Binder design review: flagellar protein FliT

The target is the flagellar protein FliT from Bacillaceae.

Target sequence: MENIMIEEKEALLEQYYRLTKAMYEALVQGKTEDFFTLLEKREDYIKSFNKLDTAAGTRLKNEKVENLFQDLLKLEQAIQKELQKTLGKLSQQVRLVQNEKFLTKQYEETLAVSKGVFYDEKK

Starting minibinder: MSEEERRRREEIEEYYEETEEKREEFEEALDEWNAAIGRGFDDMPENWRKRNREIREPLRILIDLVEALEELEERRRERR

The two are predicted to dock like this:
């Protein structure tokens, strides 16, 4: 009885892993709509895991489940790195745009001072 | 720089300012996602399922903004 339930948990976790791997591949390939679709499907598996453990009255574990979880953790960390890369790319590009705006504004203010406009309190 | 390039840069800057709160939400969701995984399989509660959903909108906004910035850079190269 417990053996049947833990085998079902193994199968669900294997499917969850394959889904997560597809999420990683979608990020690397720039297929963002696929990533979001897979993310929604993944949430449904969390419900299935909770139902199975609740029905068993305990946290179902064995060596295979623990090994699958460790593999999943590494894959989640790879996804985290790819998302961090996207955030870093955004920050760098926006910073370049802001730098150009800041330098233009400083140049215009310098020209105004050179044309005889008084620099009031700060000088 | 052309008037259209200036307008596009101003648009991107406005989008960046609008996404700063979403960026913080995104980073928090990532941290909670990683923490939920670190607690193990049996600690995948409705709270981190909720956080997986909450990351969707901020991430979409950030990706759309990156794509807009890449489009702007591509247009600059083609106008030479």
């Amino acid at each position: 009885m417990e053996n049947i339930m833990i085998e079902e948990k193994e199968a669900l976790l294997e499917q969850y892993y394959r889904l997560t791997k597809a999420m990683y591949e979608a990020l690397v390939q720039g297929k963002t709509e696929d990533f979001f679709t897979l993310l929604e499907k993944r949430e449904d598996y969390i419900k299935s895991f909770n139902k199975l453990d609740t029905a068993a009255g305990t946290r179902l574990k064995n060596e295979k489940v623990e090994n699958l979880f460790q593999d999943l953790l590494k894959l989640e960390q790879a996804i985290q790195k790819e998302l961090q890369k996207t955030l870093g790319k955004l920050s760098q590009q926006v910073r370049l745009v802001q730098n150009e705006k800041f330098l233009t504004k400083q140049y215009e203010e310098t020209l105004a001072v050179s044309k005889g406009v008084f620099y009031d309190e700060k000088k | 720089m052309s008037e259209e390039e200036r307008r596009r840069r101003e648009e991107i800057e406005e989008y960046y300012e609008e996404t700063e709160e979403k960026r913080e939400e995104f980073e928090e969701a990532l941290d909670e996602w990683n923490a939920a995984i670190g607690r193990g399989f049996d600690d995948m509660p409705e709270n981190w399922r909720k956080r997986n959903r909450e990351i969707r909108e901020p991430l979409r906004i950030l990706i759309d903004l990156v794509e807009a910035l890449e489009e702007l850079e591509e247009r600059r190269r083609e106008r030479r």

Every structure and binding effect described here is predicted by computation, not measured.

The first variant changes Arg9 to His and Leu62 to Phe in the starting binder, the initial template. Arg9 has no stable partner, while Leu62 rests against target Leu90. The pair is predicted to be roughly affinity-neutral, so the template stays. In a shifted pose, His9 remains free and Phe62 reaches target Leu87 as well as Leu90, but binder Asp43 loses its salt bridge to target Arg59. This leucine patch seems to tolerate a larger hydrophobic group.

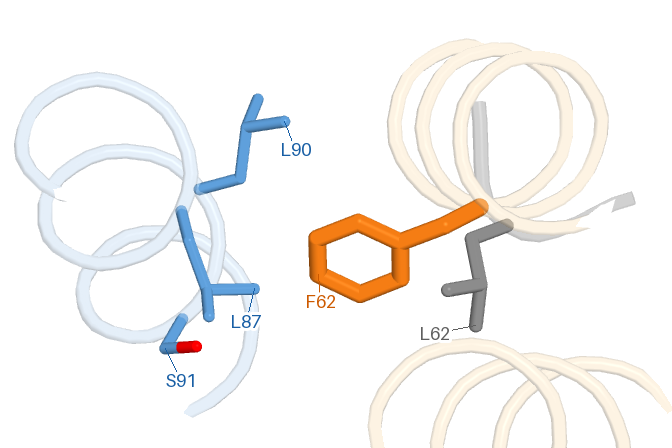
Leu62 to Phe beside target Leu87, Leu90 and Ser91, with the old side chain gray, the new one orange and target residues blue. These views use one predicted model apiece and draw its polar contacts as dashes; the text follows the consensus of the predictions, so the two can differ.

Next come Asn52 to Glu and Leu62 to His, at second-helix positions touching target Leu39 and Leu90, respectively. The mutant is expected to bind less avidly than the template and is dropped. No reliable pose emerges. Glu52 may be repelled by nearby target Glu40 and Glu43, or polar histidine may suit the leucine patch poorly.

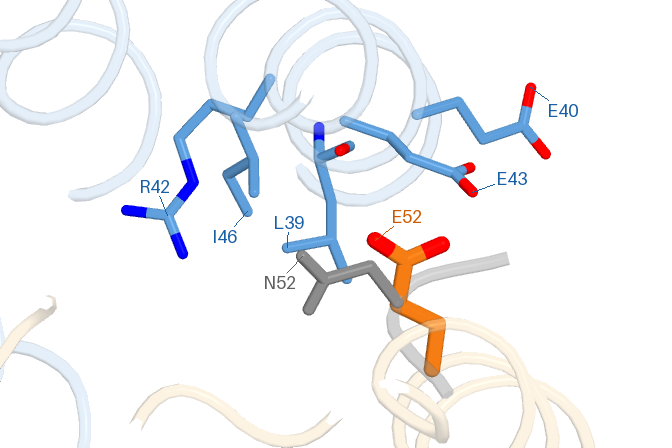
Asn52 to Glu near target Leu39, Glu40, Arg42 and Glu43.

Binder Tyr16 to Phe removes a hydroxyl beside target Gln98, and Arg53 to Ala removes a salt bridge to target Glu43. Together they appear largely inconsequential for predicted binding, and neither is kept. The pose shifts: Phe16 meets target Val94 and Ala53 has no lasting contact. Gains elsewhere, including a salt bridge from binder Arg8 to target Glu108, may offset the losses.

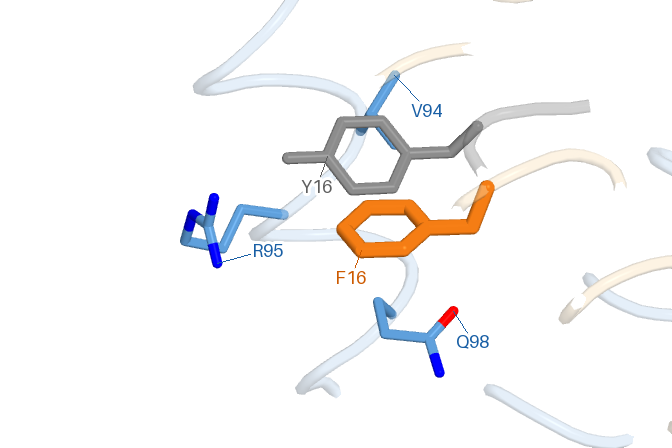
Binder Tyr16 to Phe with target Val94, Arg95 and Gln98.

Asn52 to Gln and Val66 to Tyr enlarge second-helix residues lying against target Leu39 and Leu90, respectively. With these in place, the modelled binder plausibly binds better, and it becomes the template. The pose moves, with Gln52 keeping target Leu39 and hydrogen-bonding to Arg42, while Tyr66 covers target Leu90, Ser91 and Val94. The longer neutral amide, the broader ring or both could account for the gain.

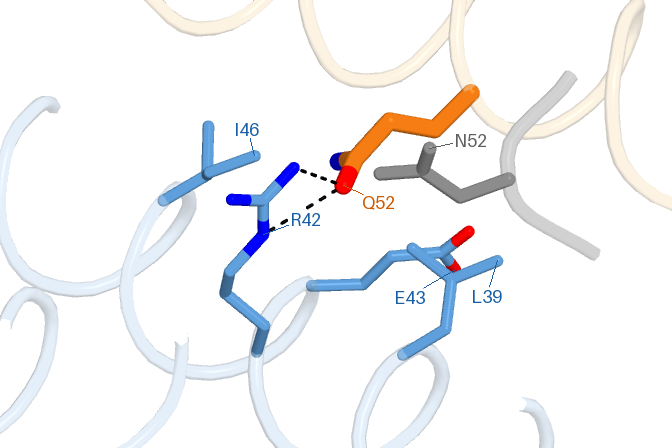
Asn52 to Gln among target Leu39, Arg42, Glu43 and Ile46.

Phe26 to Glu replaces a first-helix ring seated on target Leu83 and Leu87, while Arg77 to Gln neutralizes a salt-bridge partner of target Glu100. These edits are expected to lower affinity sharply and are discarded. The complex cannot be modelled with confidence. Placing a carboxylate against two leucines is the likelier cost, though losing the charge pair may add to it.

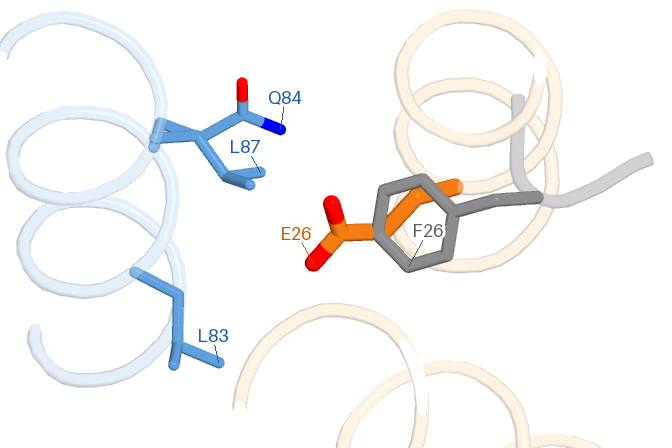
Phe26 to Glu with target Leu83, Gln84 and Leu87.

Glu73 to Arg and Arg76 to Glu swap charges late in the second helix. Glu73 touches target Val97 and Gln98, and Arg76 sits near the similarly charged target Lys101. The swap is computed to be affinity-reducing and is not kept. Arg73 lies on target Leu96 and Val97, Glu76 grazes target Glu100, and binder Arg77 loses its bridge to that glutamate. One repulsion may simply replace another, at the price of a salt bridge.

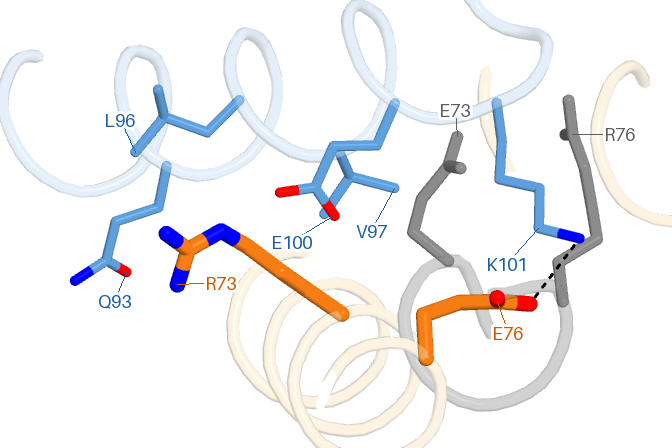
Glu73 to Arg and Arg76 to Glu near target Leu96, Val97, Glu100 and Lys101.

Glu46 to Tyr alters a hydrogen-bond partner of target Asn50, and Arg80 to Asp reverses the last residue's charge near target Lys101. This mutant is predicted to bind less tightly than the template, which stands. Tyr46 only brushes target Asn50, and Asp80 finds no steady partner. The hydrogen bond is apparently given up without a new charge pair in return.

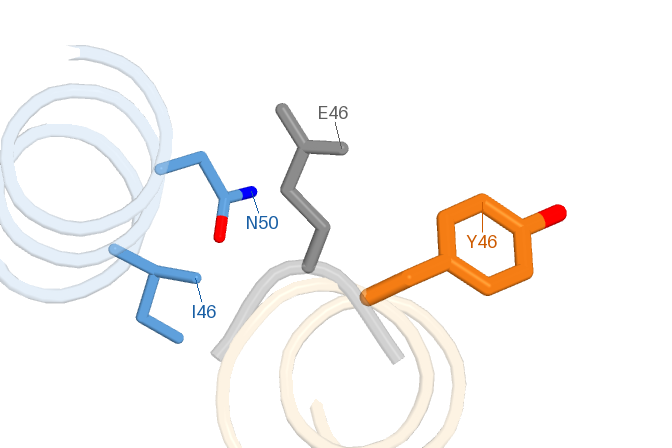
Glu46 to Tyr beside target Ile46 and Asn50.

Glu46 to Gly removes the same hydrogen-bonding side chain. It comes with Arg56 to Asp, where the arginine lies across target Phe36 and Leu39 and bridges to Glu40 and Glu43. The combination appears highly detrimental to predicted binding and is dropped. There is no trustworthy pose, but aspartate would probably repel both target glutamates, and glycine may loosen the helix.

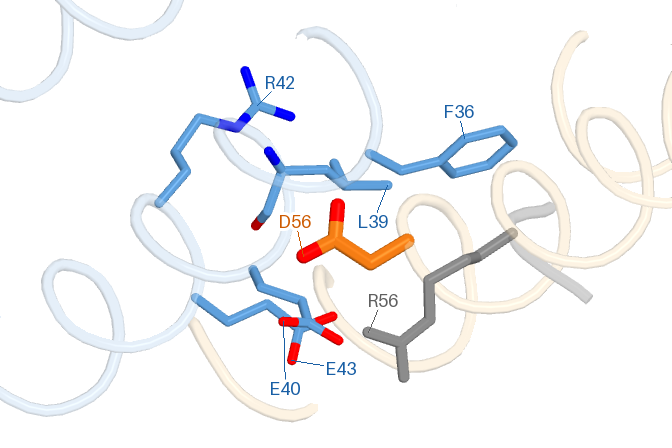
Arg56 to Asp, laid onto the template's pose, with target Phe36, Leu39, Glu40 and Glu43.

Glu27 to Asp shortens a residue hydrogen-bonded to target Gln84, and Leu62 to His replaces a leucine now touching target Leu87. With both in place, the binder is predicted to bind far worse, so the template is unchanged. Its placement is uncertain. Both His62 variants fare poorly, suggesting a need for nonpolar character there, although neither isolates that edit.

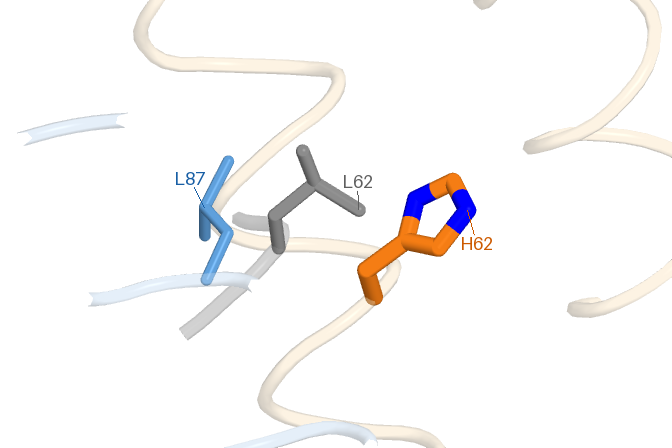
Leu62 to His, laid onto the template's pose, beside target Leu87.

Ile55 to Leu and Pro58 to Ala change two second-helix residues that have no steady target contact. The edits are expected to raise affinity, and this variant becomes the template. Leu55 settles onto target Phe35 and Leu39, while Ala58 stays free. The pose shifts, adding salt bridges from binder Arg9 and Glu13 to target Glu108 and Lys101, respectively. Leucine's shape may fit the hydrophobic patch better, and removing proline may regularize the helix; their shares cannot be separated.

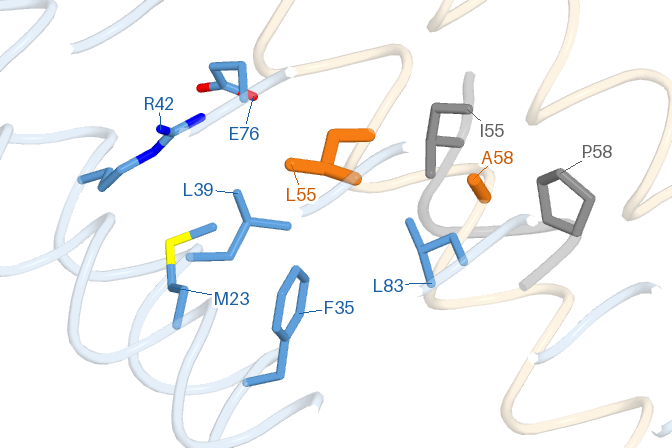
Ile55 to Leu and Pro58 to Ala near target Met23, Phe35, Leu39 and Leu83.

Leu59 to Lys puts a charge where leucine touches target Phe35, Phe36 and Leu83. Arg80 to Phe replaces a residue now paired with target Glu100. The predicted effect is strongly affinity-reducing, and both are discarded. Lys59 retains only target Phe36, and Phe80 makes no lasting contact. The hydrophobic cluster probably accommodates lysine poorly, and the terminal salt bridge is gone too.

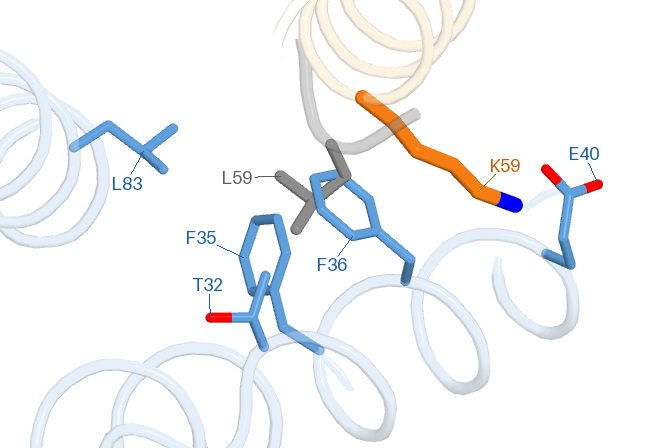
Leu59 to Lys among target Phe35, Phe36 and Leu83.

Trp33 to Phe shrinks a first-helix ring touching target Ile79, Gln80 and Leu83, while Tyr66 to Met replaces one now on target Thr32 and Leu90. The mutant is expected to bind more avidly than the template and takes its place. Phe33 keeps only target Gln80, and Met66 merely skims the tyrosine's partners, so these contacts do not explain the gain. Less bulk may let neighbours settle: binder Phe26 gains target Leu83, and binder Ile37 gains target Gln77 and Gln80.

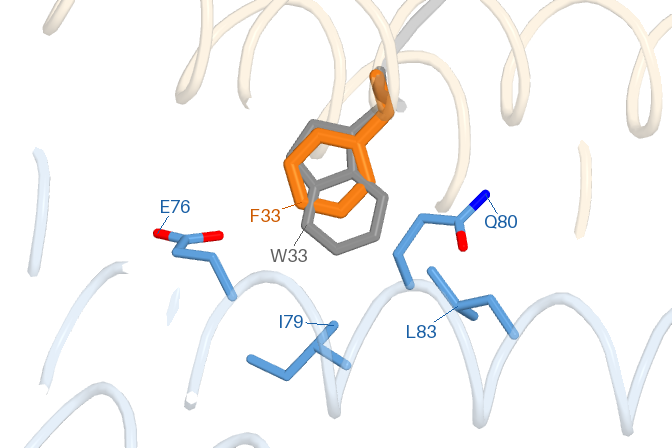
Trp33 to Phe with target Glu76, Ile79, Gln80 and Leu83.

Glu27 to His changes a residue now resting on target Leu87. Asp43 to Ser changes a loop residue that bridges to target Lys9 and Arg59 and touches Phe69. The edits appear very damaging to modelled binding and are dropped. His27 hardly reaches target Gln84, and Ser43 has no stable partner. Losing the aspartate's charge pairs is the likely cost, even though binder Asp42 picks up a bridge to target Lys61.

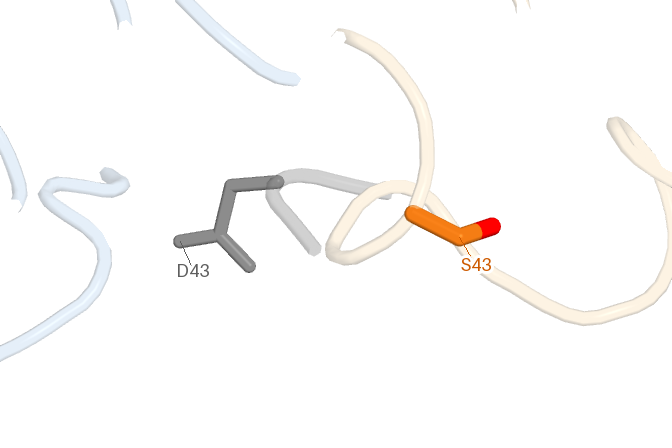
Asp43 to Ser, with the old binder laid onto the new pose.

Glu13 to Trp and Ile37 to Thr both lie in the first helix. Glu13 now only grazes target Lys101, while Ile37 contacts target Glu76, Gln77 and Gln80. With these edits the modelled binder plausibly binds worse, and the template stays. Trp13 lies against target Lys101 and Thr104, but Thr37 lets go of target Gln77 and binder Phe26 loses target Leu83. Looser packing around the smaller, polar threonine may outweigh anything tryptophan adds.

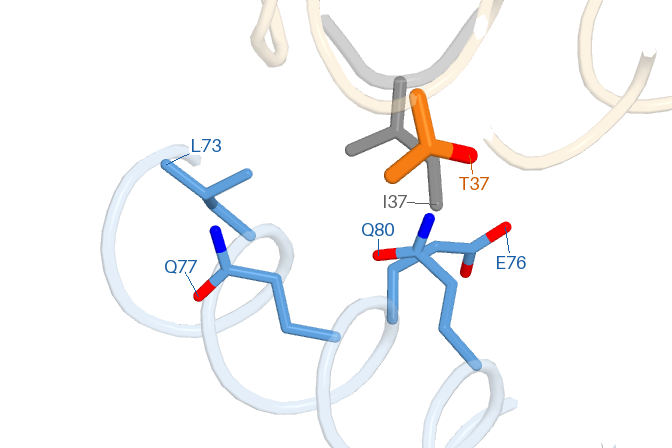
Ile37 to Thr beside target Leu73, Glu76, Gln77 and Gln80.

Glu13 to Ile and Leu62 to Val alter light contacts, the former with target Lys101 and the latter with target Leu83, Thr86 and Leu90. They are expected to lower affinity greatly and are not kept. Ile13 has no steady contact, Val62 just brushes target Thr86, and binder Tyr16 loses target Val94. Such modest changes hardly explain so large a drop; both new residues are beta-branched and may destabilize their helices.

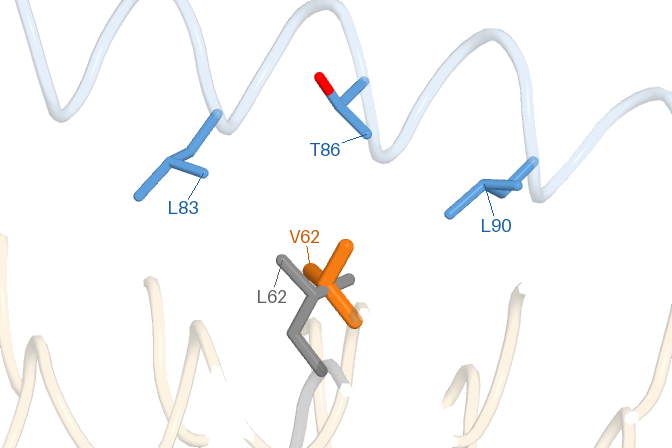
Leu62 to Val with target Leu83, Thr86 and Leu90.

Glu13 to Met, again beside target Lys101, is paired with Pro45 to Val, where the start of the second helix touches target Asn50. The pair is computed to be strongly affinity-reducing and is dropped. No dependable pose is available. Proline may set the turn into the helix, and since every Glu13 replacement accompanies a decline, that charge may matter more than its light contact suggests.

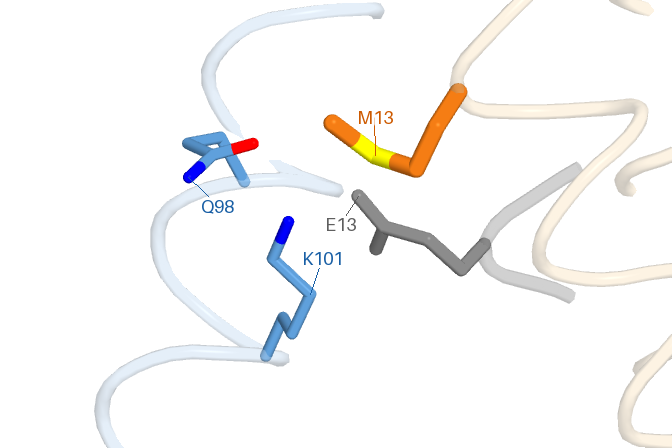
Glu13 to Met, laid onto the template's pose, near target Gln98 and Lys101.

Ile37 to Ala trims the side chain lying on target Glu76, Gln77 and Gln80. Gln52 to Phe replaces a residue that touches target Ile46 and hydrogen-bonds to target Arg42 and the Leu39 backbone. The mutant is predicted to bind far less avidly than the template, which is retained. Its pose is unresolved. Alanine probably gives up packing, while phenylalanine cannot make the amide's hydrogen bonds and may crowd the site.

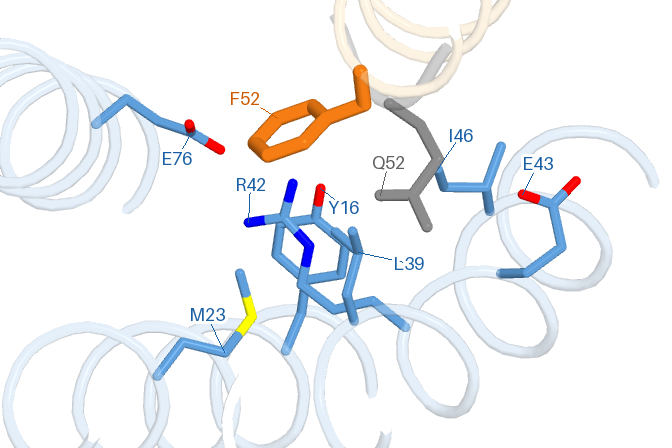
Gln52 to Phe, laid onto the template's pose, with target Leu39, Arg42 and Ile46.

The best design overall carries Trp33 to Phe, Asn52 to Gln, Ile55 to Leu, Pro58 to Ala and Val66 to Met, the last by way of Tyr. It is predicted to bind far better than the starting binder, with a confidently modelled interface.

Final sequence: MSEEERRRREEIEEYYEETEEKREEFEEALDEFNAAIGRGFDDMPENWRKRQRELREALRILIDLMEALEELEERRRERR

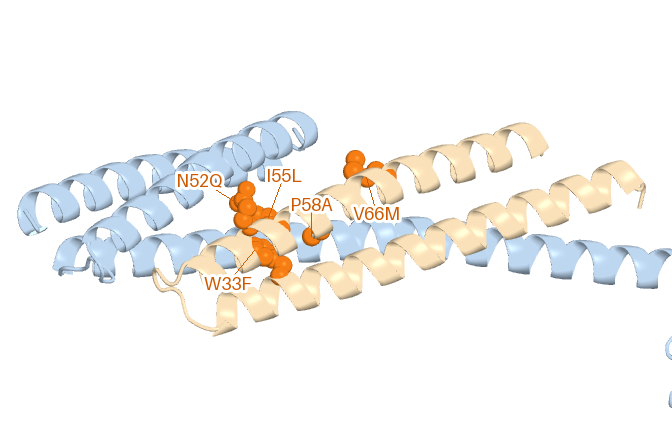
The final complex, with the target pale blue, the binder pale orange and side chains that differ from the start as orange spheres.

The predictions favor a hydrophobic face spanning both binder helices, although paired edits make each single-position preference an inference. Binder Phe26 and Leu30 cover target Leu83 and Leu87, and binder Leu55 and Leu59 cover the patch of target Phe35, Phe36 and Leu39. Binder Phe41 and Trp48, never edited, add aromatic packing around target Phe69, while binder Tyr16 and Leu69 meet target Val94. Binder position 37 does best with isoleucine, and position 62 with leucine or phenylalanine. More bulk is not always favored, as Phe33 with Met66 outperforms Trp with Tyr.

Around that face, the predictions favor matched polar groups: a neutral amide at binder position 52 for target Arg42, arginine at 56 for target Glu40 and Glu43, aspartate at 43 for target Lys9 and Arg59, and positive charge near target Glu100. They also support keeping binder Glu13, Glu27, Pro45 and Glu46, with alanine over proline at 58. They disfavor charges at binder positions 26 and 59, histidine or valine at 62, smaller residues at 37, glutamate or phenylalanine at 52, and acids facing the target's glutamates.